# Building a Nanobody Interface on the Toxin RelE

## The sequences and the site

The target was RelE, the mRNA-cleaving toxin of the bacterial RelBE toxin-antitoxin system, here from Hydrogenothermaceae. The binder was a nanobody, a single antibody domain that usually grips its target through three loops, CDR1, CDR2 and CDR3. Both chains are numbered sequentially from their first residue.

Target, RelE: MEIEYSQHFWEQLKERVKSSPVELTIEIIEDTIKNPDFIVEDRKPCREGRVKKIQGRCLKVVVEKEFNKLKVITIFWDRTLRRRGLCK

Starting nanobody: QVQLQESGGGLVQAGGSLRLSCAASGRTDDLYAMGWFRQAPGKEREFVATVMWFLGNAVYADFVKGRFTLSRDNAKNMVYLQMNSLKPEDTAVYYCGAGDIGGSGNYRKDLDYWGQGTQVTVSS

Predicted starting complex, target first:
Amino acid sequence: MEIEYSQHFWEQLKERVKSSPVELTIEIIEDTIKNPDFIVEDRKPCREGRVKKIQGRCLKVVVEKEFNKLKVITIFWDRTLRRRGLCK
Amino acid sequence: QVQLQESGGGLVQAGGSLRLSCAASGRTDDLYAMGWFRQAPGKEREFVATVMWFLGNAVYADFVKGRFTLSRDNAKNMVYLQMNSLKPEDTAVYYCGAGDIGGSGNYRKDLDYWGQGTQVTVSS
Repeated sequence: MEIEYSQHFWEQLKERVKSSPVELTIEIIEDTIKNPDFIVEDRKPCREGRVKKIQGRCLKVVVEKEFNKLKVITIFWDRTLRRRGLCK
Repeated sequence: QVQLQESGGGLVQAGGSLRLSCAASGRTDDLYAMGWFRQAPGKEREFVATVMWFLGNAVYADFVKGRFTLSRDNAKNMVYLQMNSLKPEDTAVYYCGAGDIGGSGNYRKDLDYWGQGTQVTVSS
């Protein structure tokens, strides 16, 4: 399965790295994509949020599923999941 | 436009070392990756290593981990590939490449800008 990173993902990553509570590496991001702790629905039916619990926070990577590819759309620390107690 | 200039290739005996260098110039503000692929005669070009520019860490192909070390000069848009314990199967043209945030986005298969390549030949 191929992973393709969108321009929007890189733009968001540049901003998220500046204020990230945890040091991000591409290995952490790809582990989140490949081995999430849980998956949440996205409003667009071909997309889903892949979530990893890291130091009491939820890193969410939104992907779009295509035939033999995952297109990586965006990344952020999800505060709603944290407020719901799902990042522990 | 981004221009890439490689240097440091050559002929070396098996077990030896080489250090490849690559400098990027031009519009470099939106590069997300800079690194190396290689191509042996009759084979497809293959990923060797890249630095993830916004994150700072390097990623390696499985076959080169432990023998090659990729580093960057933070001030100069340069990367260096230290190649140790070279084997005859490492013989190839090594291409410096750079990925643009607006480009293909699959850094293990393709990049958006390429240098001319530098020959590495490892004799037995």

Every structure and every outcome below was computed by a prediction model; no binding was measured in an assay.

The modelled site on RelE had three parts. Helical residues Q7, W10, L13, K14 and V17 lay beside a second helical group, I26, E27, I29 and E30, with L24 and T25 in the loop between. An edge strand, E2 to Y5, completed the site. It was therefore a greasy surface with an exposed tryptophan, bordered by acids.

In the starting design, binder Y32 (CDR1) packed on target W10. From CDR2, M52 covered W10 and I26, F54 covered W10 and K14, and L55 sat among L13, L24, T25 and I26. N57 hydrogen-bonded to E27 and to the backbone of I26. From CDR3, I101 packed on Q7 and W10, G105 paired backbone to backbone with Y5, Y107 touched Y5 and I26 and hydrogen-bonded to E30, and R108 and K109 formed salt bridges with E30 and E2. This design was the first incumbent.

## 1. F54M + L55K

This mutant changed two neighbouring CDR2 residues, and it scored far below the incumbent. F54 had packed on target W10 and K14, and L55 on L13, L24, T25 and I26. The model placed neither new side chain reliably. A likely reason is that lysine brought a positive charge to a largely greasy patch, though the pair cannot be separated.

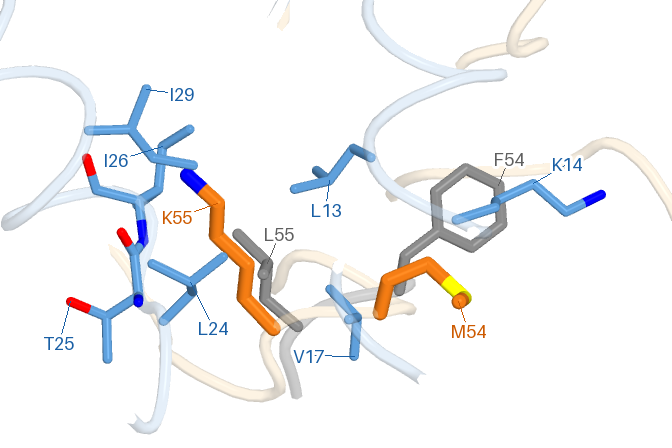
F54M and L55K near target residues L13, K14, V17, L24, T25, I26 and I29, with the old side chains gray, the new ones orange and the target's residues blue. These views use one predicted model apiece and draw its polar contacts as dashes; the discussion ignores those that don't recur across predictions.

## 2. Y32Q + N57Y + I101Q

One substitution fell in each CDR. Predicted affinity decreased sharply. Y32 and I101 had both packed on target W10, while N57 had hydrogen-bonded to E27 and the I26 backbone. None of the three replacements settled into a trustworthy position. Two polar glutamines probably suited the tryptophan less well than the side chains they replaced, but the share of each change is unknown.

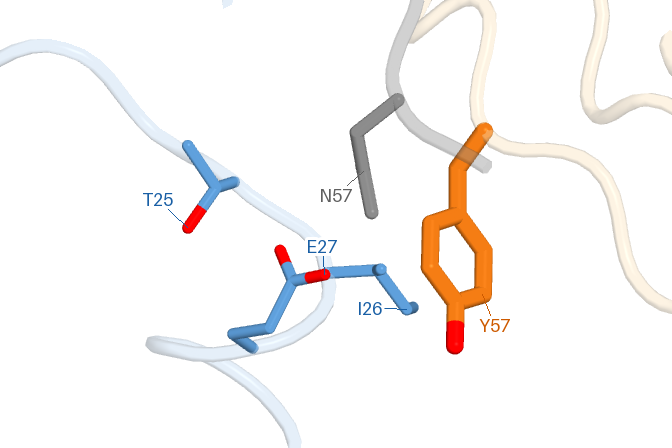
N57Y beside target residues T25, I26 and E27.

## 3. D29E + Y32N

Both substitutions were in CDR1. The mutant came out far behind in the prediction. D29 had only grazed target K14, and E29 made no lasting contact. Y32 had packed on W10; N32 lost that and merely brushed K14. Binder I101 also let go of Q7. The lost aromatic packing on W10 plausibly mattered more than the D29E change, which kept the negative charge.

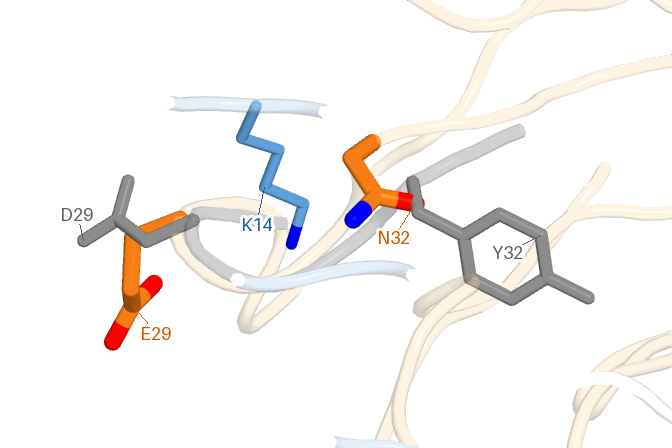
Y32N and D29E near target residue K14, with the old binder laid onto the new pose.

## 4. W53I

This single substitution replaced a large CDR2 aromatic with a smaller aliphatic residue. It scored above the incumbent, so I53 was carried forward. Neither W53 nor I53 held a steady contact with the target, so the interface does not explain the gain. What the result does show is that a bulky aromatic was not needed here, according to the model.

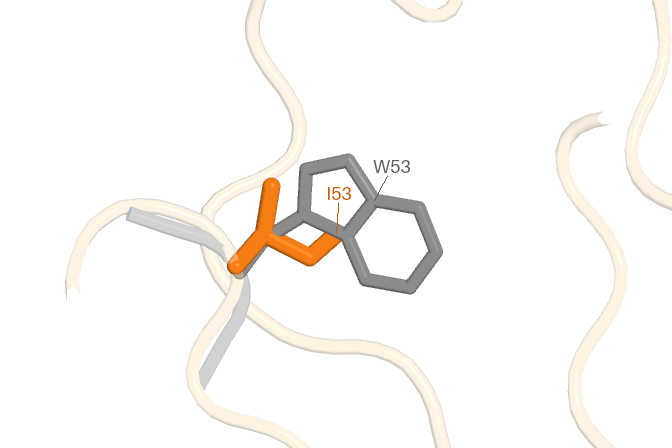
W53I in CDR2, with no target residue close enough to be drawn.

## 5. I101P + N106D + Y107F

Three CDR3 residues changed against the incumbent carrying I53. The predicted effect was strongly negative. P101 kept the packing on target Q7 and W10. N106 had hydrogen-bonded to E2, whereas D106 placed a second negative charge near that acid. F107 still packed on I26 but lost Y5 and the hydrogen bond to E30. Repulsion between D106 and E2 is a reasonable suspect, though not an isolated one.

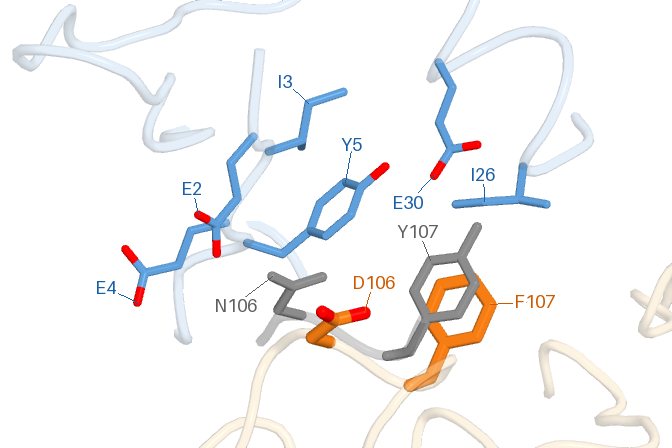
Y107F and N106D near target residues E2, I3, E4, Y5, I26 and E30.

## 6. Y32A + I101P

This mutant altered two binder residues that shared target W10. It was predicted to weaken binding by a large margin. Y32 had packed on W10, and I101 on W10 and Q7; neither replacement was modelled with confidence. Alanine offers far less surface than tyrosine, which may have left the tryptophan poorly covered.

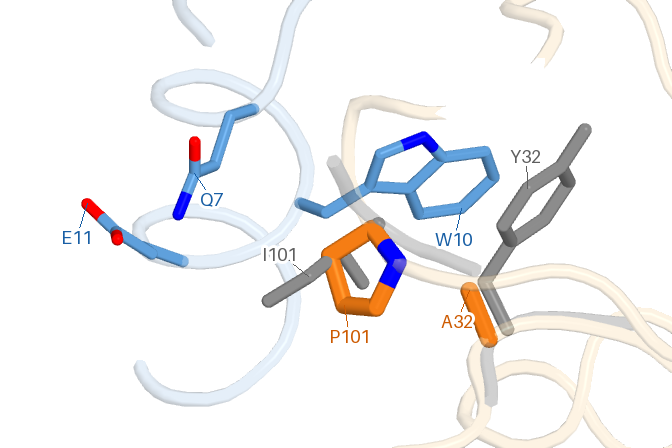
I101P and Y32A near target residues Q7, W10 and E11.

## 7. Y32R + G102M

An arginine entered CDR1 and a methionine entered CDR3. The mutant scored far below the incumbent. Yet R32 still packed on target W10, M102 packed on Q7 where G102 had only skimmed it, and N106 gained a side-chain hydrogen bond to the I3 backbone. The one listed loss was I101's packing on Q7. These contacts do not account for so large a drop.

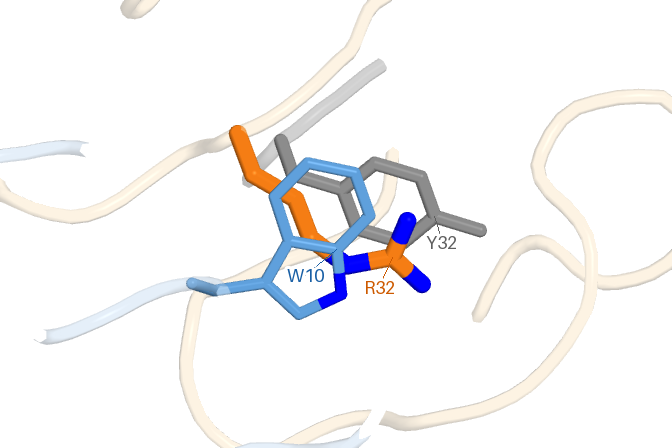
Y32R beside target residue W10.

## 8. I101P + G102S + G105F

All three substitutions were in CDR3. Predicted affinity fell a long way. P101 only grazed target Q7 and lost W10, while S102 brushed Q7 much as G102 had. G105 had paired with the Y5 backbone; F105 gave that up and packed on W10. CDR2 shifted too: F54 moved from W10 to L13, and L55 lost L13 and T25 but reached V17. Y32 gained K14. The bulk of phenylalanine may have displaced the neighbouring loops.

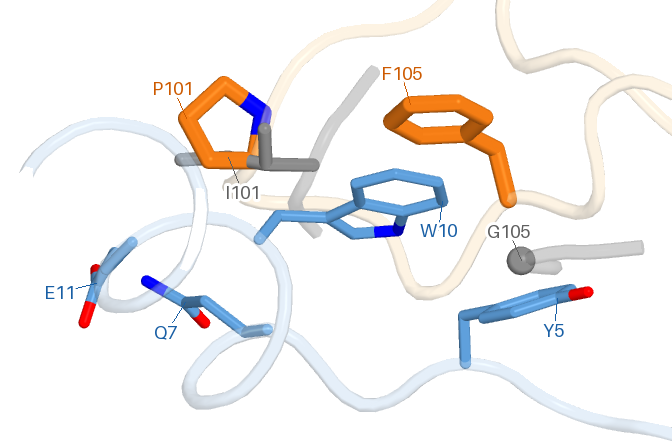
I101P and G105F near target residues Y5, Q7, W10 and E11.

## 9. F54W + I101V + N106S

This mutant combined one CDR2 substitution with two in CDR3. It came out behind the incumbent, by a clear but not extreme margin. W54 kept the packing on target W10 and K14, and V101 kept Q7 and W10. The visible change was at 106, where the hydrogen bond to E2 gave way to light touches on E2, I3 and E4. Serine's shorter side chain may have reached less well, but the other two changes could also have contributed.

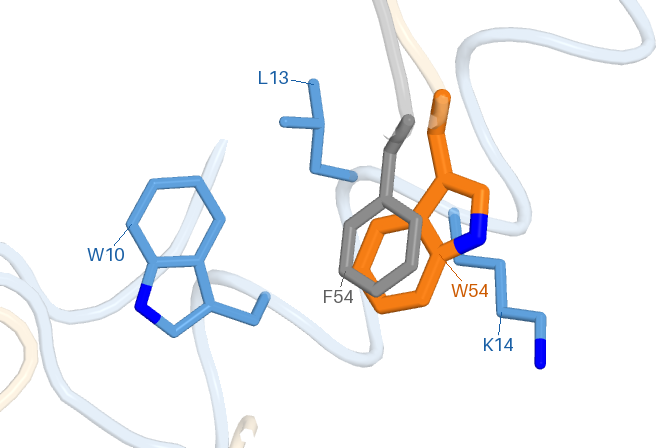
F54W near target residues W10, L13 and K14.

## 10. M52L + N57Q

Two CDR2 residues changed together. The mutant was predicted to strengthen binding, and both substitutions joined I53 in the new incumbent. L52 kept target I26 but dropped W10. Q57 preserved both hydrogen bonds, to E27 and the I26 backbone, and added packing on I26 to that on T25. Elsewhere, L55 lost T25 and Y107 lost I26. Glutamine's longer side chain, with the same amide group, plausibly helped, though M52L was never tested apart from it.

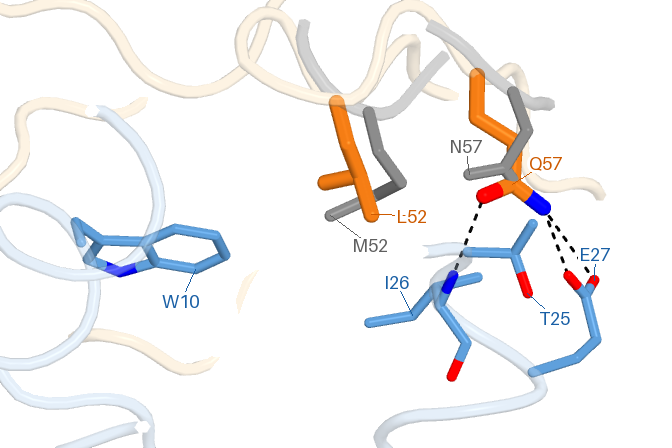
N57Q and M52L near target residues W10, T25, I26 and E27.

## 11. L52F + S104T

An aromatic entered CDR2 at 52, alongside a small change in CDR3. The mutant scored far below the incumbent. F52 packed on both target W10 and I26, more than L52 had managed, while T104 lost the faint touch of S104 on E4. Around them, Q57 exchanged its E27 hydrogen bond and I26 packing for a bond to the L24 backbone, V59 gained I26, and K109 lost its salt bridge with E2. The larger ring may have disturbed its neighbours.

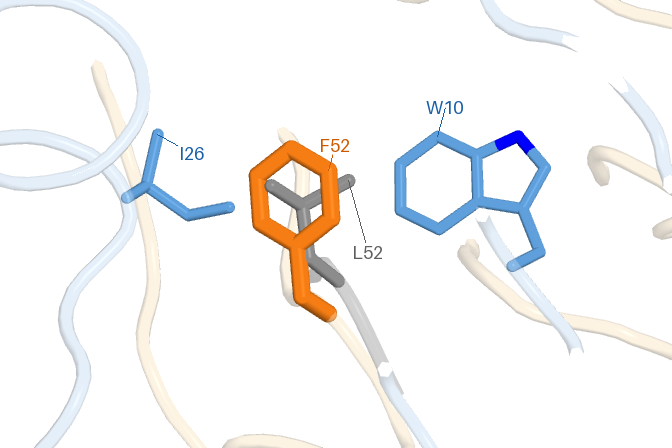
L52F near target residues W10 and I26.

## 12. I101P + G105T + Y107F

Three CDR3 substitutions were made on the incumbent carrying L52, I53 and Q57. The mutant came out ahead in the prediction, and all three were kept. P101 held target Q7 and W10. T105 retained the backbone pairing with Y5 and added packing on E4. F107 gave up the E30 hydrogen bond but packed on Y5, W10 and I26, where Y107 had packed on Y5 alone. Phenylalanine's greasy ring suited those neighbours, which may explain part of the gain.

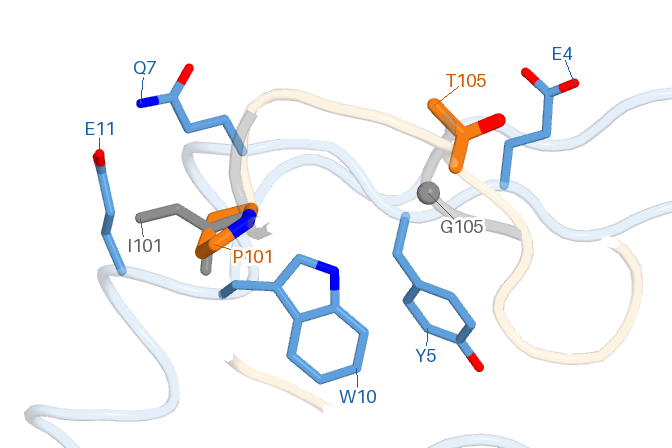
I101P and G105T near target residues E4, Y5, Q7, W10 and E11.

## 13. G102R

This lone substitution put a long, charged side chain in CDR3. It scored about level with the incumbent, which was retained. G102 had barely met target Q7; R102 packed on it, and N106 gained a hydrogen bond to the I3 backbone. The added contacts brought no predicted benefit, perhaps because arginine's flexibility offset them.

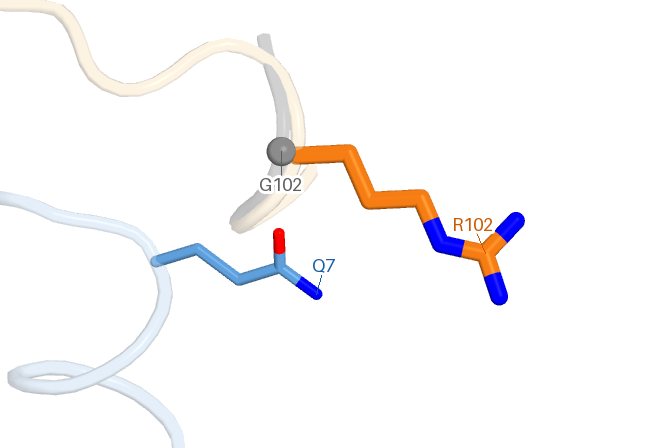
G102R beside target residue Q7.

## 14. F107L

Here the CDR3 phenylalanine alone became leucine. Predicted affinity decreased greatly. F107 had packed on target Y5, W10 and I26; L107 kept only W10. Contacts loosened elsewhere as well: F54 lost W10, L55 lost I29 and T105 lost E4. Since nothing else was substituted, the drop belongs to this change. Leucine has no aromatic ring and probably could not span the same three residues.

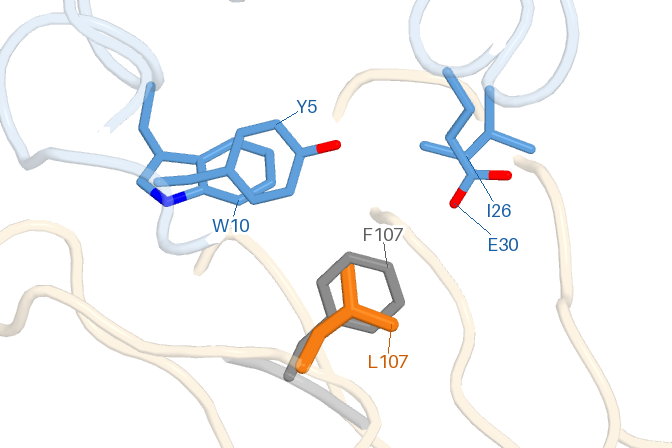
F107L near target residues Y5, W10, I26 and E30.

## 15. L55F + F107L

This mutant joined a CDR2 substitution to the F107L change just described. The predicted effect was again strongly negative. In the incumbent, L55 packed on target L13, L24, T25, I26 and I29, and F107 on Y5, W10 and I26. Neither new residue was placed dependably. F107L was already costly by itself, so this result says little about F55.

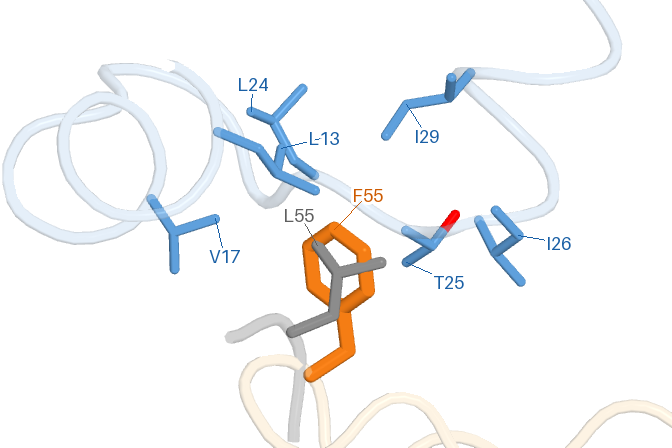
L55F near target residues L13, V17, L24, T25, I26 and I29.

## 16. Y32L + L55E

One change lay in CDR1 and the other in CDR2. Binding was predicted to be much weaker than the incumbent's. Y32 had packed on target W10, and L55 on L13, L24, T25, I26 and I29; the model gave no dependable position for L32 or E55. An acid is a poor match for so greasy a pocket, the likeliest reason, although Y32L may have added to the loss.

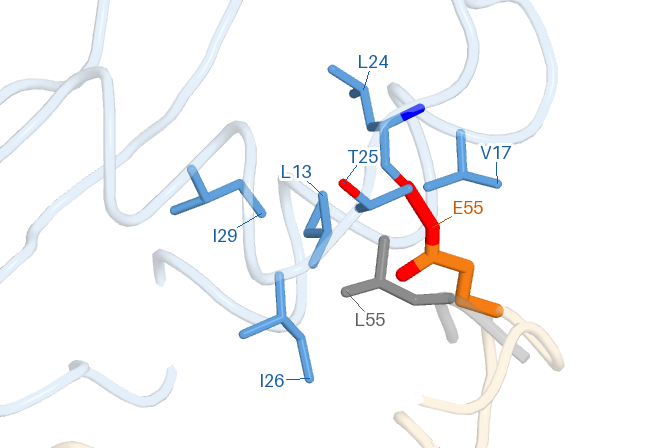
L55E near target residues L13, V17, L24, T25, I26 and I29.

## 17. G102Q + R108H

Both substitutions were in CDR3. The mutant fell far behind the incumbent in the prediction. Q102 packed on target Q7, but R108's salt bridge with E30 shrank to a glancing touch from H108. T105 lost E4 and its backbone pairing with Y5, and F107 lost Y5. Histidine carries a positive charge less reliably than arginine, which may have weakened its hold on the acid.

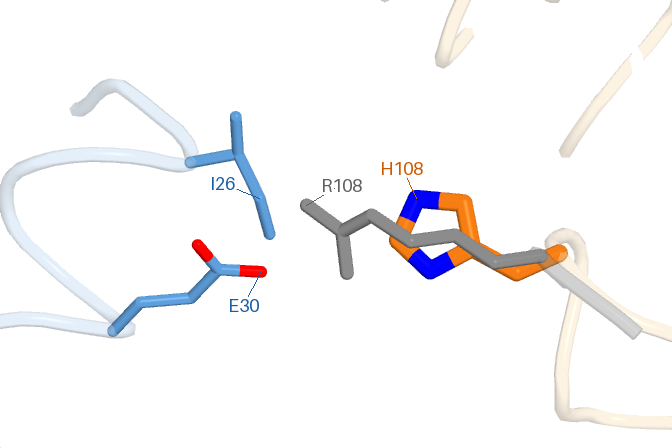
R108H near target residues I26 and E30.

## 18. Y32A + T105Y

A CDR1 truncation was paired with a large aromatic in CDR3. The mutant scored clearly below the incumbent. A32 still touched target W10, and Y105 kept the backbone pairing with Y5 while exchanging E4 for W10. P101, however, lost Q7 and W10. New bonds from G103 to the Q7 backbone and from S104 to E4, with S104 also packing on S6, did not make up the difference. Tyrosine's bulk may have crowded out P101.

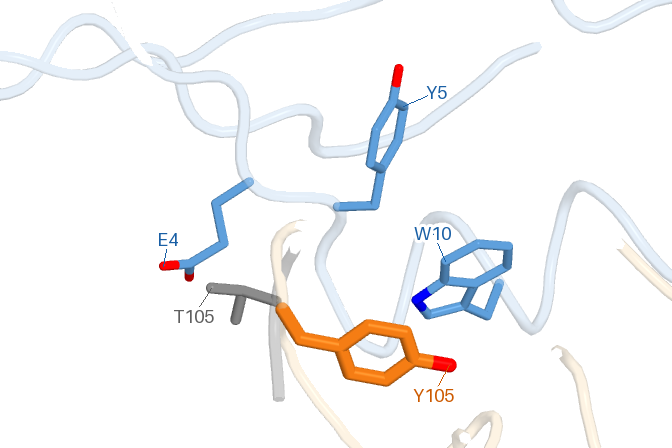
T105Y near target residues E4, Y5 and W10.

## The final design

The overall best was the mutant from section 12, which carried M52L, W53I, N57Q, I101P, G105T and Y107F. Its predicted affinity was far above the starting design's, and its interface was modelled with confidence.

Final nanobody: QVQLQESGGGLVQAGGSLRLSCAASGRTDDLYAMGWFRQAPGKEREFVATVLIFLGQAVYADFVKGRFTLSRDNAKNMVYLQMNSLKPEDTAVYYCGAGDPGGSTNFRKDLDYWGQGTQVTVSS

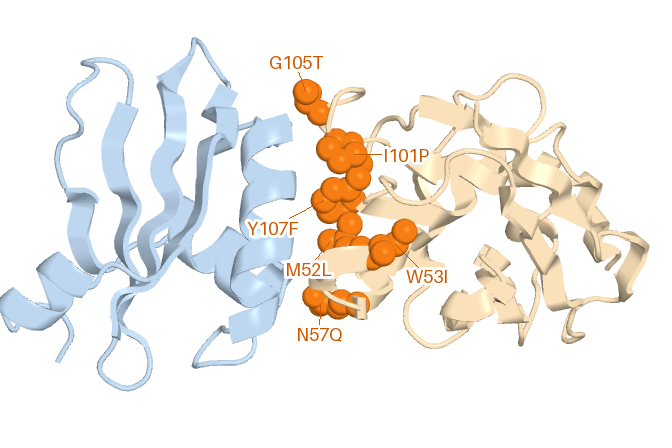
The whole final complex, with the target pale blue, the binder pale orange and the side chains that differ from the start shown as orange spheres.

## What this target wants from a binder

The predictions favor a broad aromatic and aliphatic cover over target W10 and I26, pinned at its edges by polar and charged contacts.

Binder position 107 has the clearest evidence: phenylalanine spanned Y5, W10 and I26, and leucine alone was costly. Position 32 favors tyrosine on W10. Six mutants replacing it with glutamine, asparagine, alanine, arginine or leucine all fell behind, though always with a companion change. Position 55 favors leucine among L13, L24, T25, I26 and I29; lysine, glutamate and phenylalanine all appeared in losing mutants, none alone. F54 also suits W10 and K14, with its alternatives equally unisolated.

At 57, an amide side chain that reaches E27 and the I26 backbone is favored, glutamine having arrived in a winning pair. Leucine at 52 came with it, while phenylalanine there accompanied a large loss. Proline at 101 appeared in both losing and winning mutants, so its value depends on context. At 105, a small residue that keeps the backbone pairing with Y5 looks safest.

The target's acids favor positive partners: R108 for E30 and K109 for E2. Extra negative charge near E2 is best avoided, with the caution that N106D was tested only in company. Finally, more contacts did not guarantee a better prediction, as G102R showed, and W53I improved the prediction without touching the target.